Client: My target is a cellulose biosynthesis protein from Archangiaceae, possibly one domain of it: MALSTDITTPHLRPARAPAPLEVEEIVSLRGLEQLQGEWRWLWTRCPTATTFQRPEWLLPWFRSFGASFSPQPPWVITLRSEGRLVGLAPLAIREENGGRVVRLLGEGSADHLDVLMDPQLAPHGVRLLFDWLALNGELWDTCVFEQLREGSPLLHTPAPEGWGDRTETREPCPRTGLHHYRRILWHGPERKV

My starting minibinder is: MDRFKELLEVAKGFTEEEHEQFKEMYKRHLEEALSLADSEEEIEEVIELFDDFMDKYNEEILN

Here is the predicted structure of the unmutated complex.
Amino acid sequence: MALSTDITTPHLRPARAPAPLEVEEIVSLRGLEQLQGEWRWLWTRCPTATTFQRPEWLLPWFRSFGASFSPQPPWVITLRSEGRLVGLAPLAIREENGGRVVRLLGEGSADHLDVLMDPQLAPHGVRLLFDWLALNGELWDTCVFEQLREGSPLLHTPAPEGWGDRTETREPCPRTGLHHYRRILWHGPERKV
Amino acid sequence: MDRFKELLEVAKGFTEEEHEQFKEMYKRHLEEALSLADSEEEIEEVIELFDDFMDKYNEEILN
Repeated sequence: MALSTDITTPHLRPARAPAPLEVEEIVSLRGLEQLQGEWRWLWTRCPTATTFQRPEWLLPWFRSFGASFSPQPPWVITLRSEGRLVGLAPLAIREENGGRVVRLLGEGSADHLDVLMDPQLAPHGVRLLFDWLALNGELWDTCVFEQLREGSPLLHTPAPEGWGDRTETREPCPRTGLHHYRRILWHGPERKV
Repeated sequence: MDRFKELLEVAKGFTEEEHEQFKEMYKRHLEEALSLADSEEEIEEVIELFDDFMDKYNEEILN
């Protein structure tokens, strides 16, 4: 009975890293600039990351054009495993249509913005990101992720219990024929998009 | 104008595909910034900023 499931097979429990991932936030340009070395290293571990997710692009882009989108500061969420940067979600909160909307910083790129996550941790890292968003739910009304690719962990990771969660399929990219997705999350009463 | 120097250095290394992605991104960012501008003065500032960058991009990348 119970003995046949867990006790007799000690290796069935995955050797997941028992140390918790540490979730922190960076809300200033200076803090983002201090992250650059670790950010570059994480970028190299993410085989699907684009040049538009590099600090050499995103930081000067934000510096040059960020005020044109919103005066709000960046809201960058980091995940660390034993001090090492393993996840980066560069977010911002914008006021849109009378609501507060979480979006990826640098949104407006044509293609495939996403979080940077160590591939071995991506589903777990996104769950922790969503938990962090839930803990800070007083700051935002809707979270919108545009132009996600089929394999994005932001697309496939379950939302926290009780959240609204809608995914829209977008027209395929003419060059590749691949579909893109828009995911909309909210934690209060249903909001129109 | 040192504000664009870093962006232009990265753009010099773009592949043809990255140039196309950038041009599409640029159009969307400009449209978004214009939609958020609250006055004629802010509209003019947005246009000047974006045009200044694109002029430098065309000069340094396409020449």

Where do they meet?

Consultant: The binder's three helices cover an aromatic patch formed by target Phe52, Trp57, Trp61, Phe65 and Phe69. Its second helix also reaches the target loop around Gly108. Every structure and binding effect here is computed, not measured.

Client: The first round is p.Arg28Lys+p.His29Gln+p.Ala37Val. In the binder's second helix, Arg28 hydrogen-bonds to the target's Gly108 backbone, and His29 to target Trp61 and the Glu107 backbone. Binder Ala37, in a loop, has no steady contact.

Consultant: This is computed to be strongly unfavorable. No reliable pose emerges, so the individual effects are unclear.

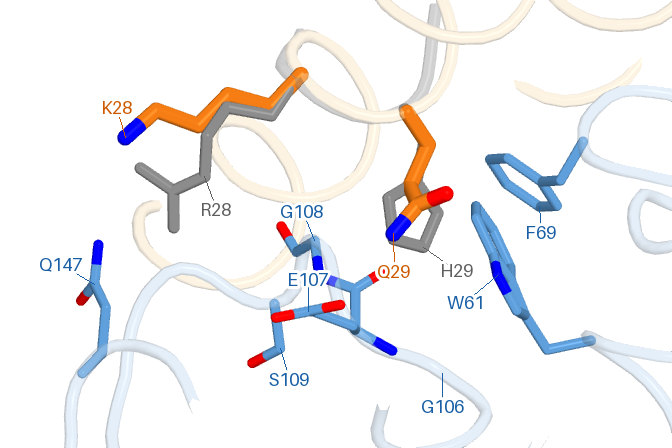
Binder p.His29Gln+p.Arg28Lys is overlaid on the starting pose near target Trp61 and Gly108, with old side chains gray, new ones orange and target residues blue. In every panel, a dashed line is a polar contact in that particular model; the text follows the consensus of the predictions, so the two can differ.

Client: What about p.His29Gln+p.Glu31Ala+p.Glu32Val? Binder Glu31 has no lasting contact, while Glu32 touches target Phe69 and forms a salt bridge with target Arg94.

Consultant: It is predicted to impair binding severely, leaving the placement uncertain. Valine cannot pair with arginine, which may contribute.

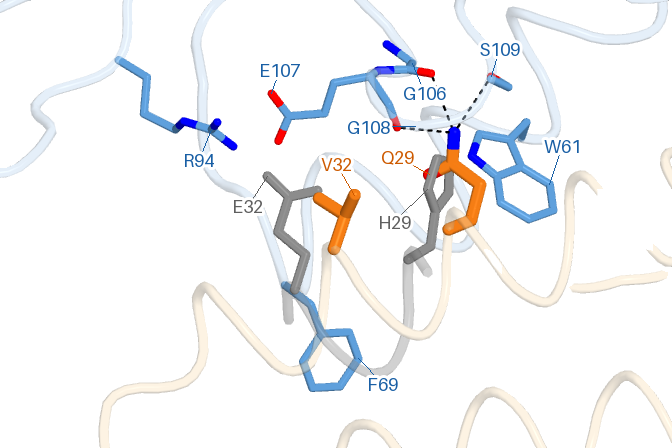
Binder p.His29Gln+p.Glu32Val appears with target Trp61, Phe69 and Arg94.

Client: And just p.Arg28Lys+p.His29Gln, at the positions bonded to the target loop?

Consultant: The pair is computed to be very unfavorable, with no dependable pose. The first round's loss therefore does not require binder Val37.

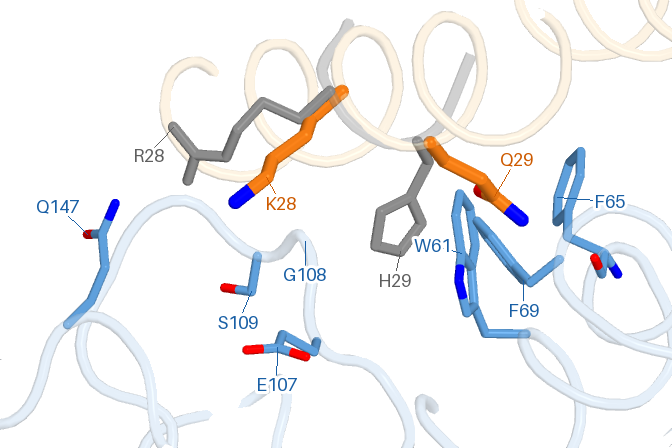
Binder p.His29Gln+p.Arg28Lys is overlaid on the starting pose near target Trp61, Phe65 and Gly108.

Client: Next is p.Arg28Lys+p.Leu30Lys. Binder Leu30, also in the second helix, has no regular target partner.

Consultant: It is predicted to impair binding greatly, and the pose is unresolved. Suspicion falls on the recurring Lys28, though replacing leucine with a charge could also disturb the binder's fold.

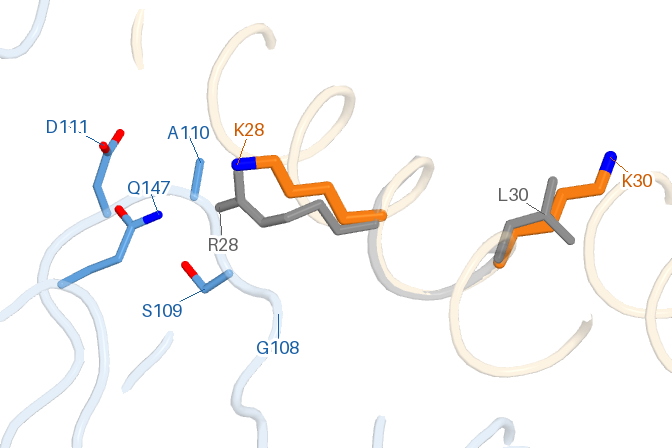
Binder p.Arg28Lys+p.Leu30Lys is overlaid on the starting pose beside target Gly108 and Ala110.

Client: How about p.Phe22Leu+p.Tyr26Met+p.His29Gln, along that helix? Binder Phe22 rests on target Phe52, Trp57 and Trp61, while binder Tyr26 only grazes target Trp61.

Consultant: This is predicted to improve binding and becomes the incumbent. Binder Leu22, Met26 and Gln29 meet target Trp57, Phe65 and Trp61, respectively. Binder Arg28 now pairs with target Asp111, and binder Val46 reaches target Phe69. Slimmer, flexible side chains may fit among the target's rings better, although no mutation is isolated. Glutamine at 29 is evidently acceptable in this company.

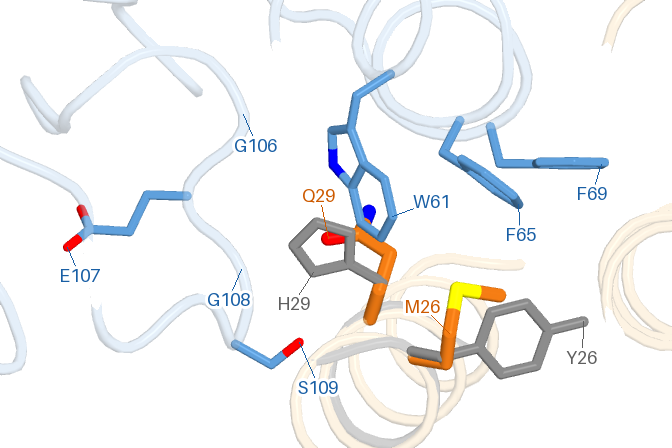
Binder p.His29Gln+p.Tyr26Met appears with target Trp61, Phe65 and Phe69.

Client: From that incumbent, what does p.Met26Gln+p.Arg28Lys+p.Glu42Asp do? It changes the partners of target Phe65 and Asp111, plus a third-helix residue without steady contact.

Consultant: The result is computed to be highly unfavorable, with no trustworthy pose. A polar amide probably suits the phenylalanine ring poorly, but binder Lys28 confounds that reading.

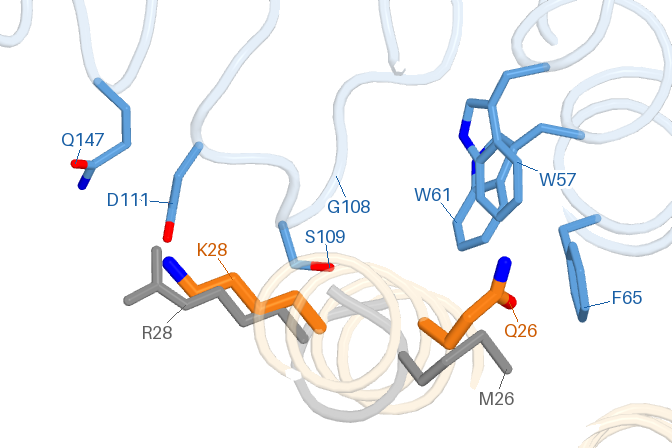
Binder p.Arg28Lys+p.Met26Gln is overlaid on the incumbent's pose near target Phe65 and Asp111.

Client: And p.Met26Tyr+p.Leu49Ser+p.Phe50Leu? The old residues all touch target Phe65, and Leu49, in the binder's third helix, also meets target Phe69.

Consultant: Together they are predicted to impair binding sharply. The binder cannot be placed reliably. Small, polar serine may strip hydrophobic cover from those rings.

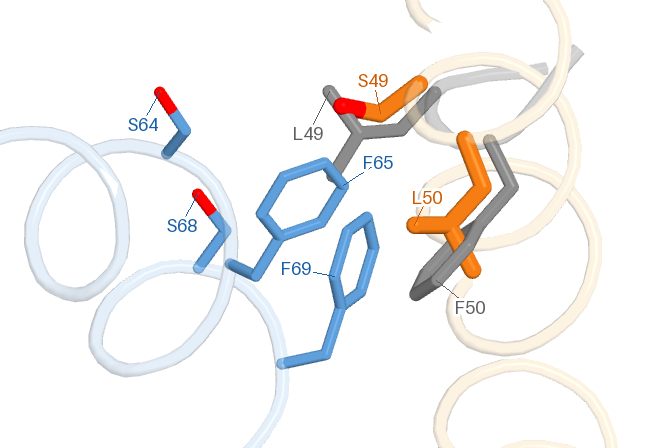
Binder p.Leu49Ser+p.Phe50Leu is overlaid on the incumbent's pose beside target Phe65 and Phe69.

Client: Then comes p.Glu6Ala+p.Arg28Lys. In the binder's first helix, Glu6 lies against target Pro60 and pairs with target Arg63, while binder Arg28 pairs with target Asp111.

Consultant: That is computed to be strongly unfavorable. The pose shifts, with binder Ala6 still on target Pro60 and binder Lys28 on target Gly108. Those salt bridges disappear, but the contacts alone do not establish the cause.

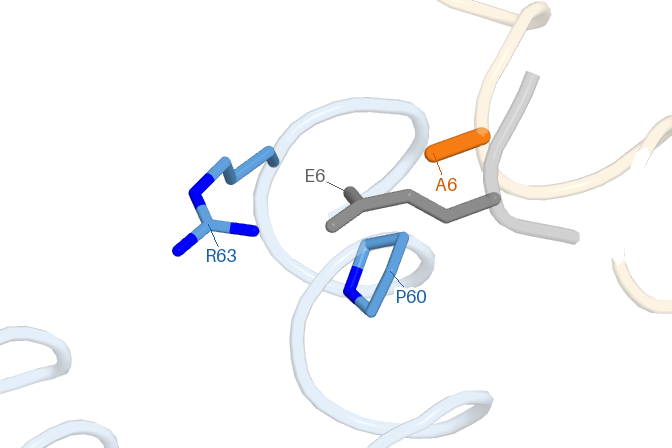
Binder p.Glu6Ala appears with target Pro60 and Arg63.

Client: What of p.Arg3Gln+p.Glu18Asn+p.Glu45Tyr, one in each helix? Binder Glu18 contacts target Thr51, while binder Arg3 and Glu45 merely brush target Ser64 and Phe69, respectively.

Consultant: It is predicted to impair binding severely, and no clear pose results. Such modest contacts do not explain the loss.

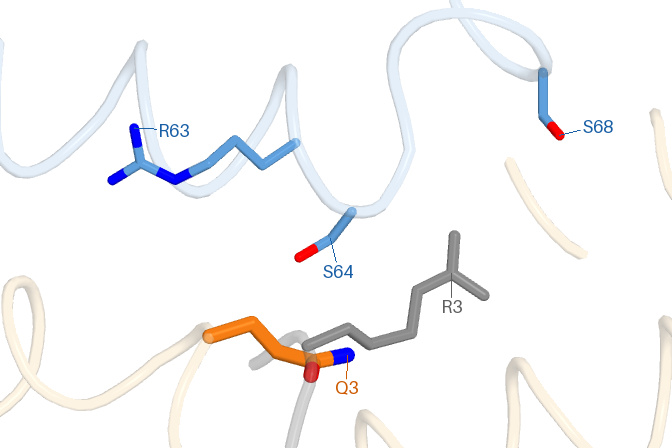
Binder p.Arg3Gln appears with target Arg63, Ser64 and Ser68.

Client: The next round is p.Glu6Lys+p.Leu22Gln+p.Gln29Asn. The old residues engage target Arg63, Trp57 and Trp61, in that order.

Consultant: This set is computed to be very unfavorable, without a settled pose. Lysine may repel the arginine, and glutamine may be too polar to replace leucine against tryptophan.

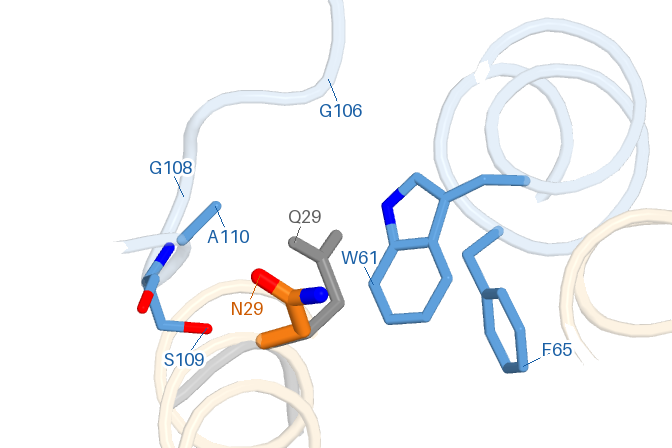
Binder p.Gln29Asn is overlaid on the incumbent's pose near target Trp61 and Ser109.

Client: And p.Leu7Arg+p.Glu32Asn+p.Leu49Tyr? Leu7, in the binder's first helix, nestles among target Trp57, Pro60 and Trp61. Binder Glu32 pairs with target Arg94, and binder Leu49 covers target Phe65 and Phe69.

Consultant: These are predicted to impair binding greatly. No credible pose remains. Pushing a charge into the tryptophan patch is one plausible cost.

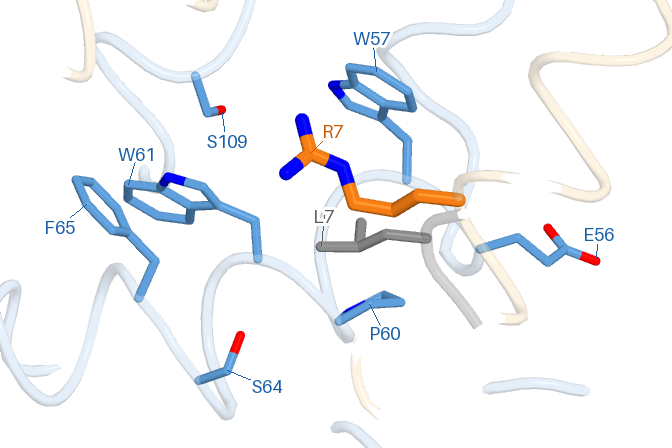
Binder p.Leu7Arg appears among target Trp57, Pro60 and Trp61.

Client: How does p.Gln29Met+p.Leu49Met fare? Binder Gln29 leans on target Trp61, and binder Leu49 on those same phenylalanines.

Consultant: It is computed to be unfavorable, though less so than the earlier losses. Both methionines keep the old partners, and binder Met29 adds target Phe65, while binder Met25 loses target Ala110. Extra packing may not repay the cost of ordering flexible chains.

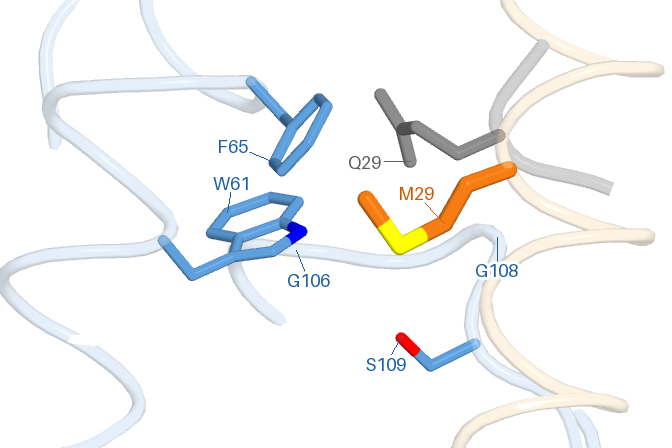
Binder p.Gln29Met appears with target Trp61 and Phe65.

Client: What about p.Leu7Val+p.Arg28Lys+p.Phe50Ile? The old residues meet the target's tryptophan patch, Asp111 and Phe65, respectively.

Consultant: The combination is predicted to impair binding sharply. Binder Val7 keeps target Trp57 and Pro60 but loses Trp61, binder Lys28 only skims the target loop, and binder Ile50 moves to target Phe69. Valine may be too short, though the other mutations could share the blame.

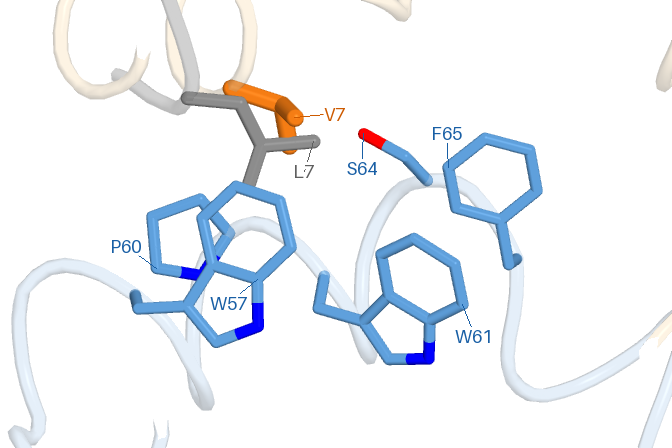
Binder p.Leu7Val appears with target Trp57, Pro60 and Trp61.

Client: And p.Arg3Glu+p.Gln29Ser? Binder Arg3 grazes target Ser64, and binder Gln29 sits against target Trp61.

Consultant: This round is computed to be highly unfavorable. Binder Glu3 stays marginal, and Ser29 hardly reaches target Trp61. Binder Val10 and Phe14 lose target Trp57, although binder Glu18 gains a hydrogen bond to target Thr51. Serine probably lacks the necessary reach.

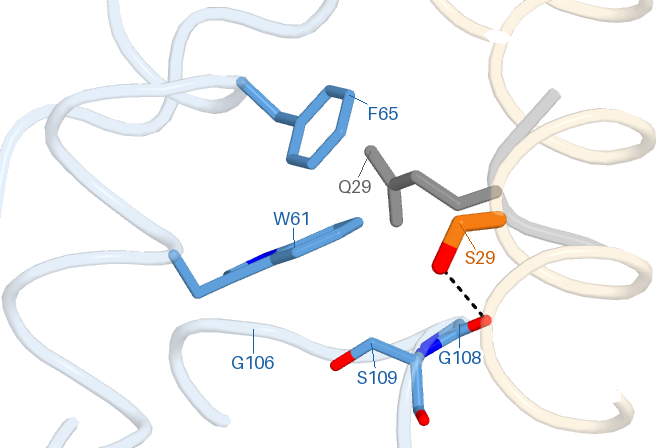
Binder p.Gln29Ser appears with target Trp61 and Ser109.

Client: Next, p.Leu7Tyr+p.Leu49Phe replaces the leucines lying on the target's tryptophans and phenylalanines.

Consultant: It is predicted to impair binding severely, with no convincing placement. Rings may be too bulky and rigid for the spaces leucine fills.

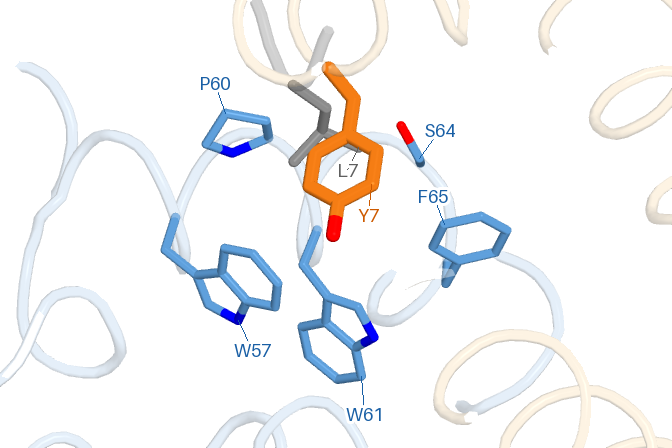
Binder p.Leu7Tyr appears among target Trp57, Pro60 and Trp61.

Client: What does p.Glu6Pro+p.Arg28Asn do? The old residues form salt bridges with target Arg63 and Asp111.

Consultant: It is computed to be favorable, giving a new incumbent. Binder Pro6 rests on target Pro60, and binder Asn28 on target Gly108. Binder Gln29 gains a hydrogen bond to target Ser109 and binder Met25 reaches target His112, while binder Phe50 leaves target Phe65. Those salt bridges thus appear dispensable. Compact asparagine may let the helix settle against the target loop, but proline could matter as much.

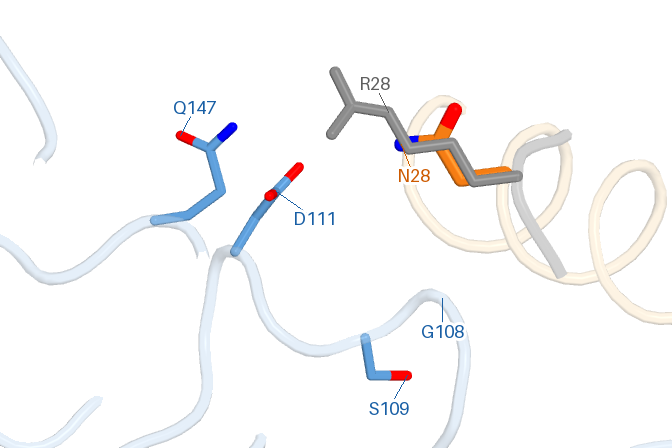
Binder p.Arg28Asn appears with target Gly108, Ser109 and Asp111.

Client: On that incumbent, how about p.Val10Leu+p.Asn28Leu? Val10, in the binder's first helix, touches target Glu56 and Trp57, and binder Asn28 touches target Gly108.

Consultant: The pair is predicted to impair binding greatly, leaving no reliable pose. Leucine might crowd position 10 or suit the target loop's polar backbone poorly.

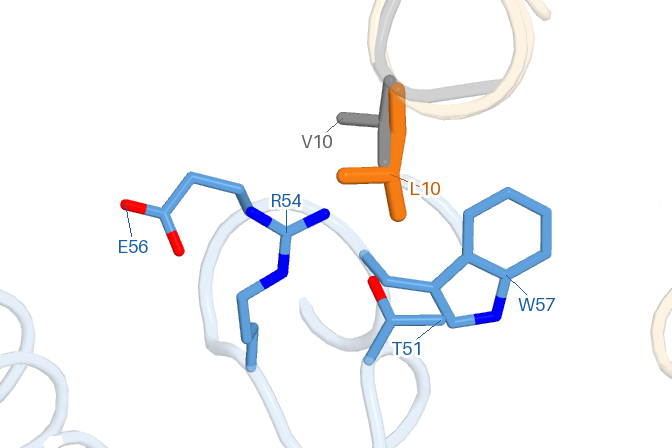
Binder p.Val10Leu is overlaid on the incumbent's pose near target Glu56 and Trp57.

Client: Which design is best overall?

Consultant: It carries p.Glu6Pro+p.Phe22Leu+p.Tyr26Met+p.Arg28Asn+p.His29Gln. Its interface is confidently modelled, and it is computed to be far more favorable than the start. Its sequence is: MDRFKPLLEVAKGFTEEEHEQLKEMMKNQLEEALSLADSEEEIEEVIELFDDFMDKYNEEILN

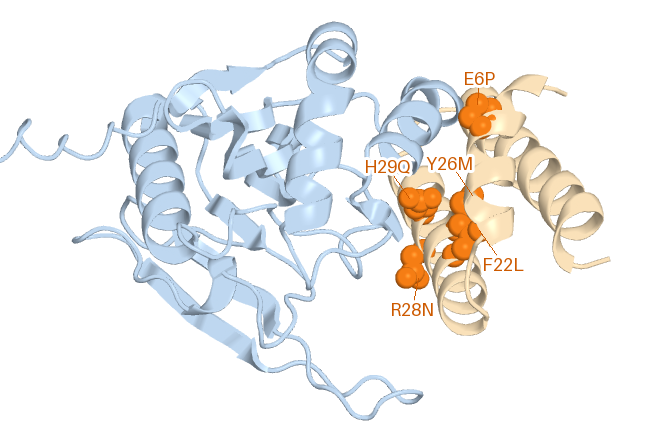
The final complex shows the target in pale blue and the binder in pale orange, with side chains changed from the start as orange spheres.

Client: So what does this target want from a binder?

Consultant: The predictions favor medium-sized, nonaromatic hydrophobic side chains against its rings: binder Leu7, Val10 and Leu22 around target Trp57, and binder Met26 and Leu49 on target Phe65. Binder Phe14, Met25 and Phe53 extend that surface, though no round tests them. Beside the target loop, they favor the binder amides Asn28 and Gln29, in combination with Pro6 on target Pro60. Binder Glu32 keeps its pairing with target Arg94.

They disfavor combinations that put charge, a ring or a shorter chain at binder position 7, polar groups at 22, 26 or 49, lysine or leucine at 28, or shorter chains or methionine at 29. Since every round changes several residues, each positional preference remains an inference.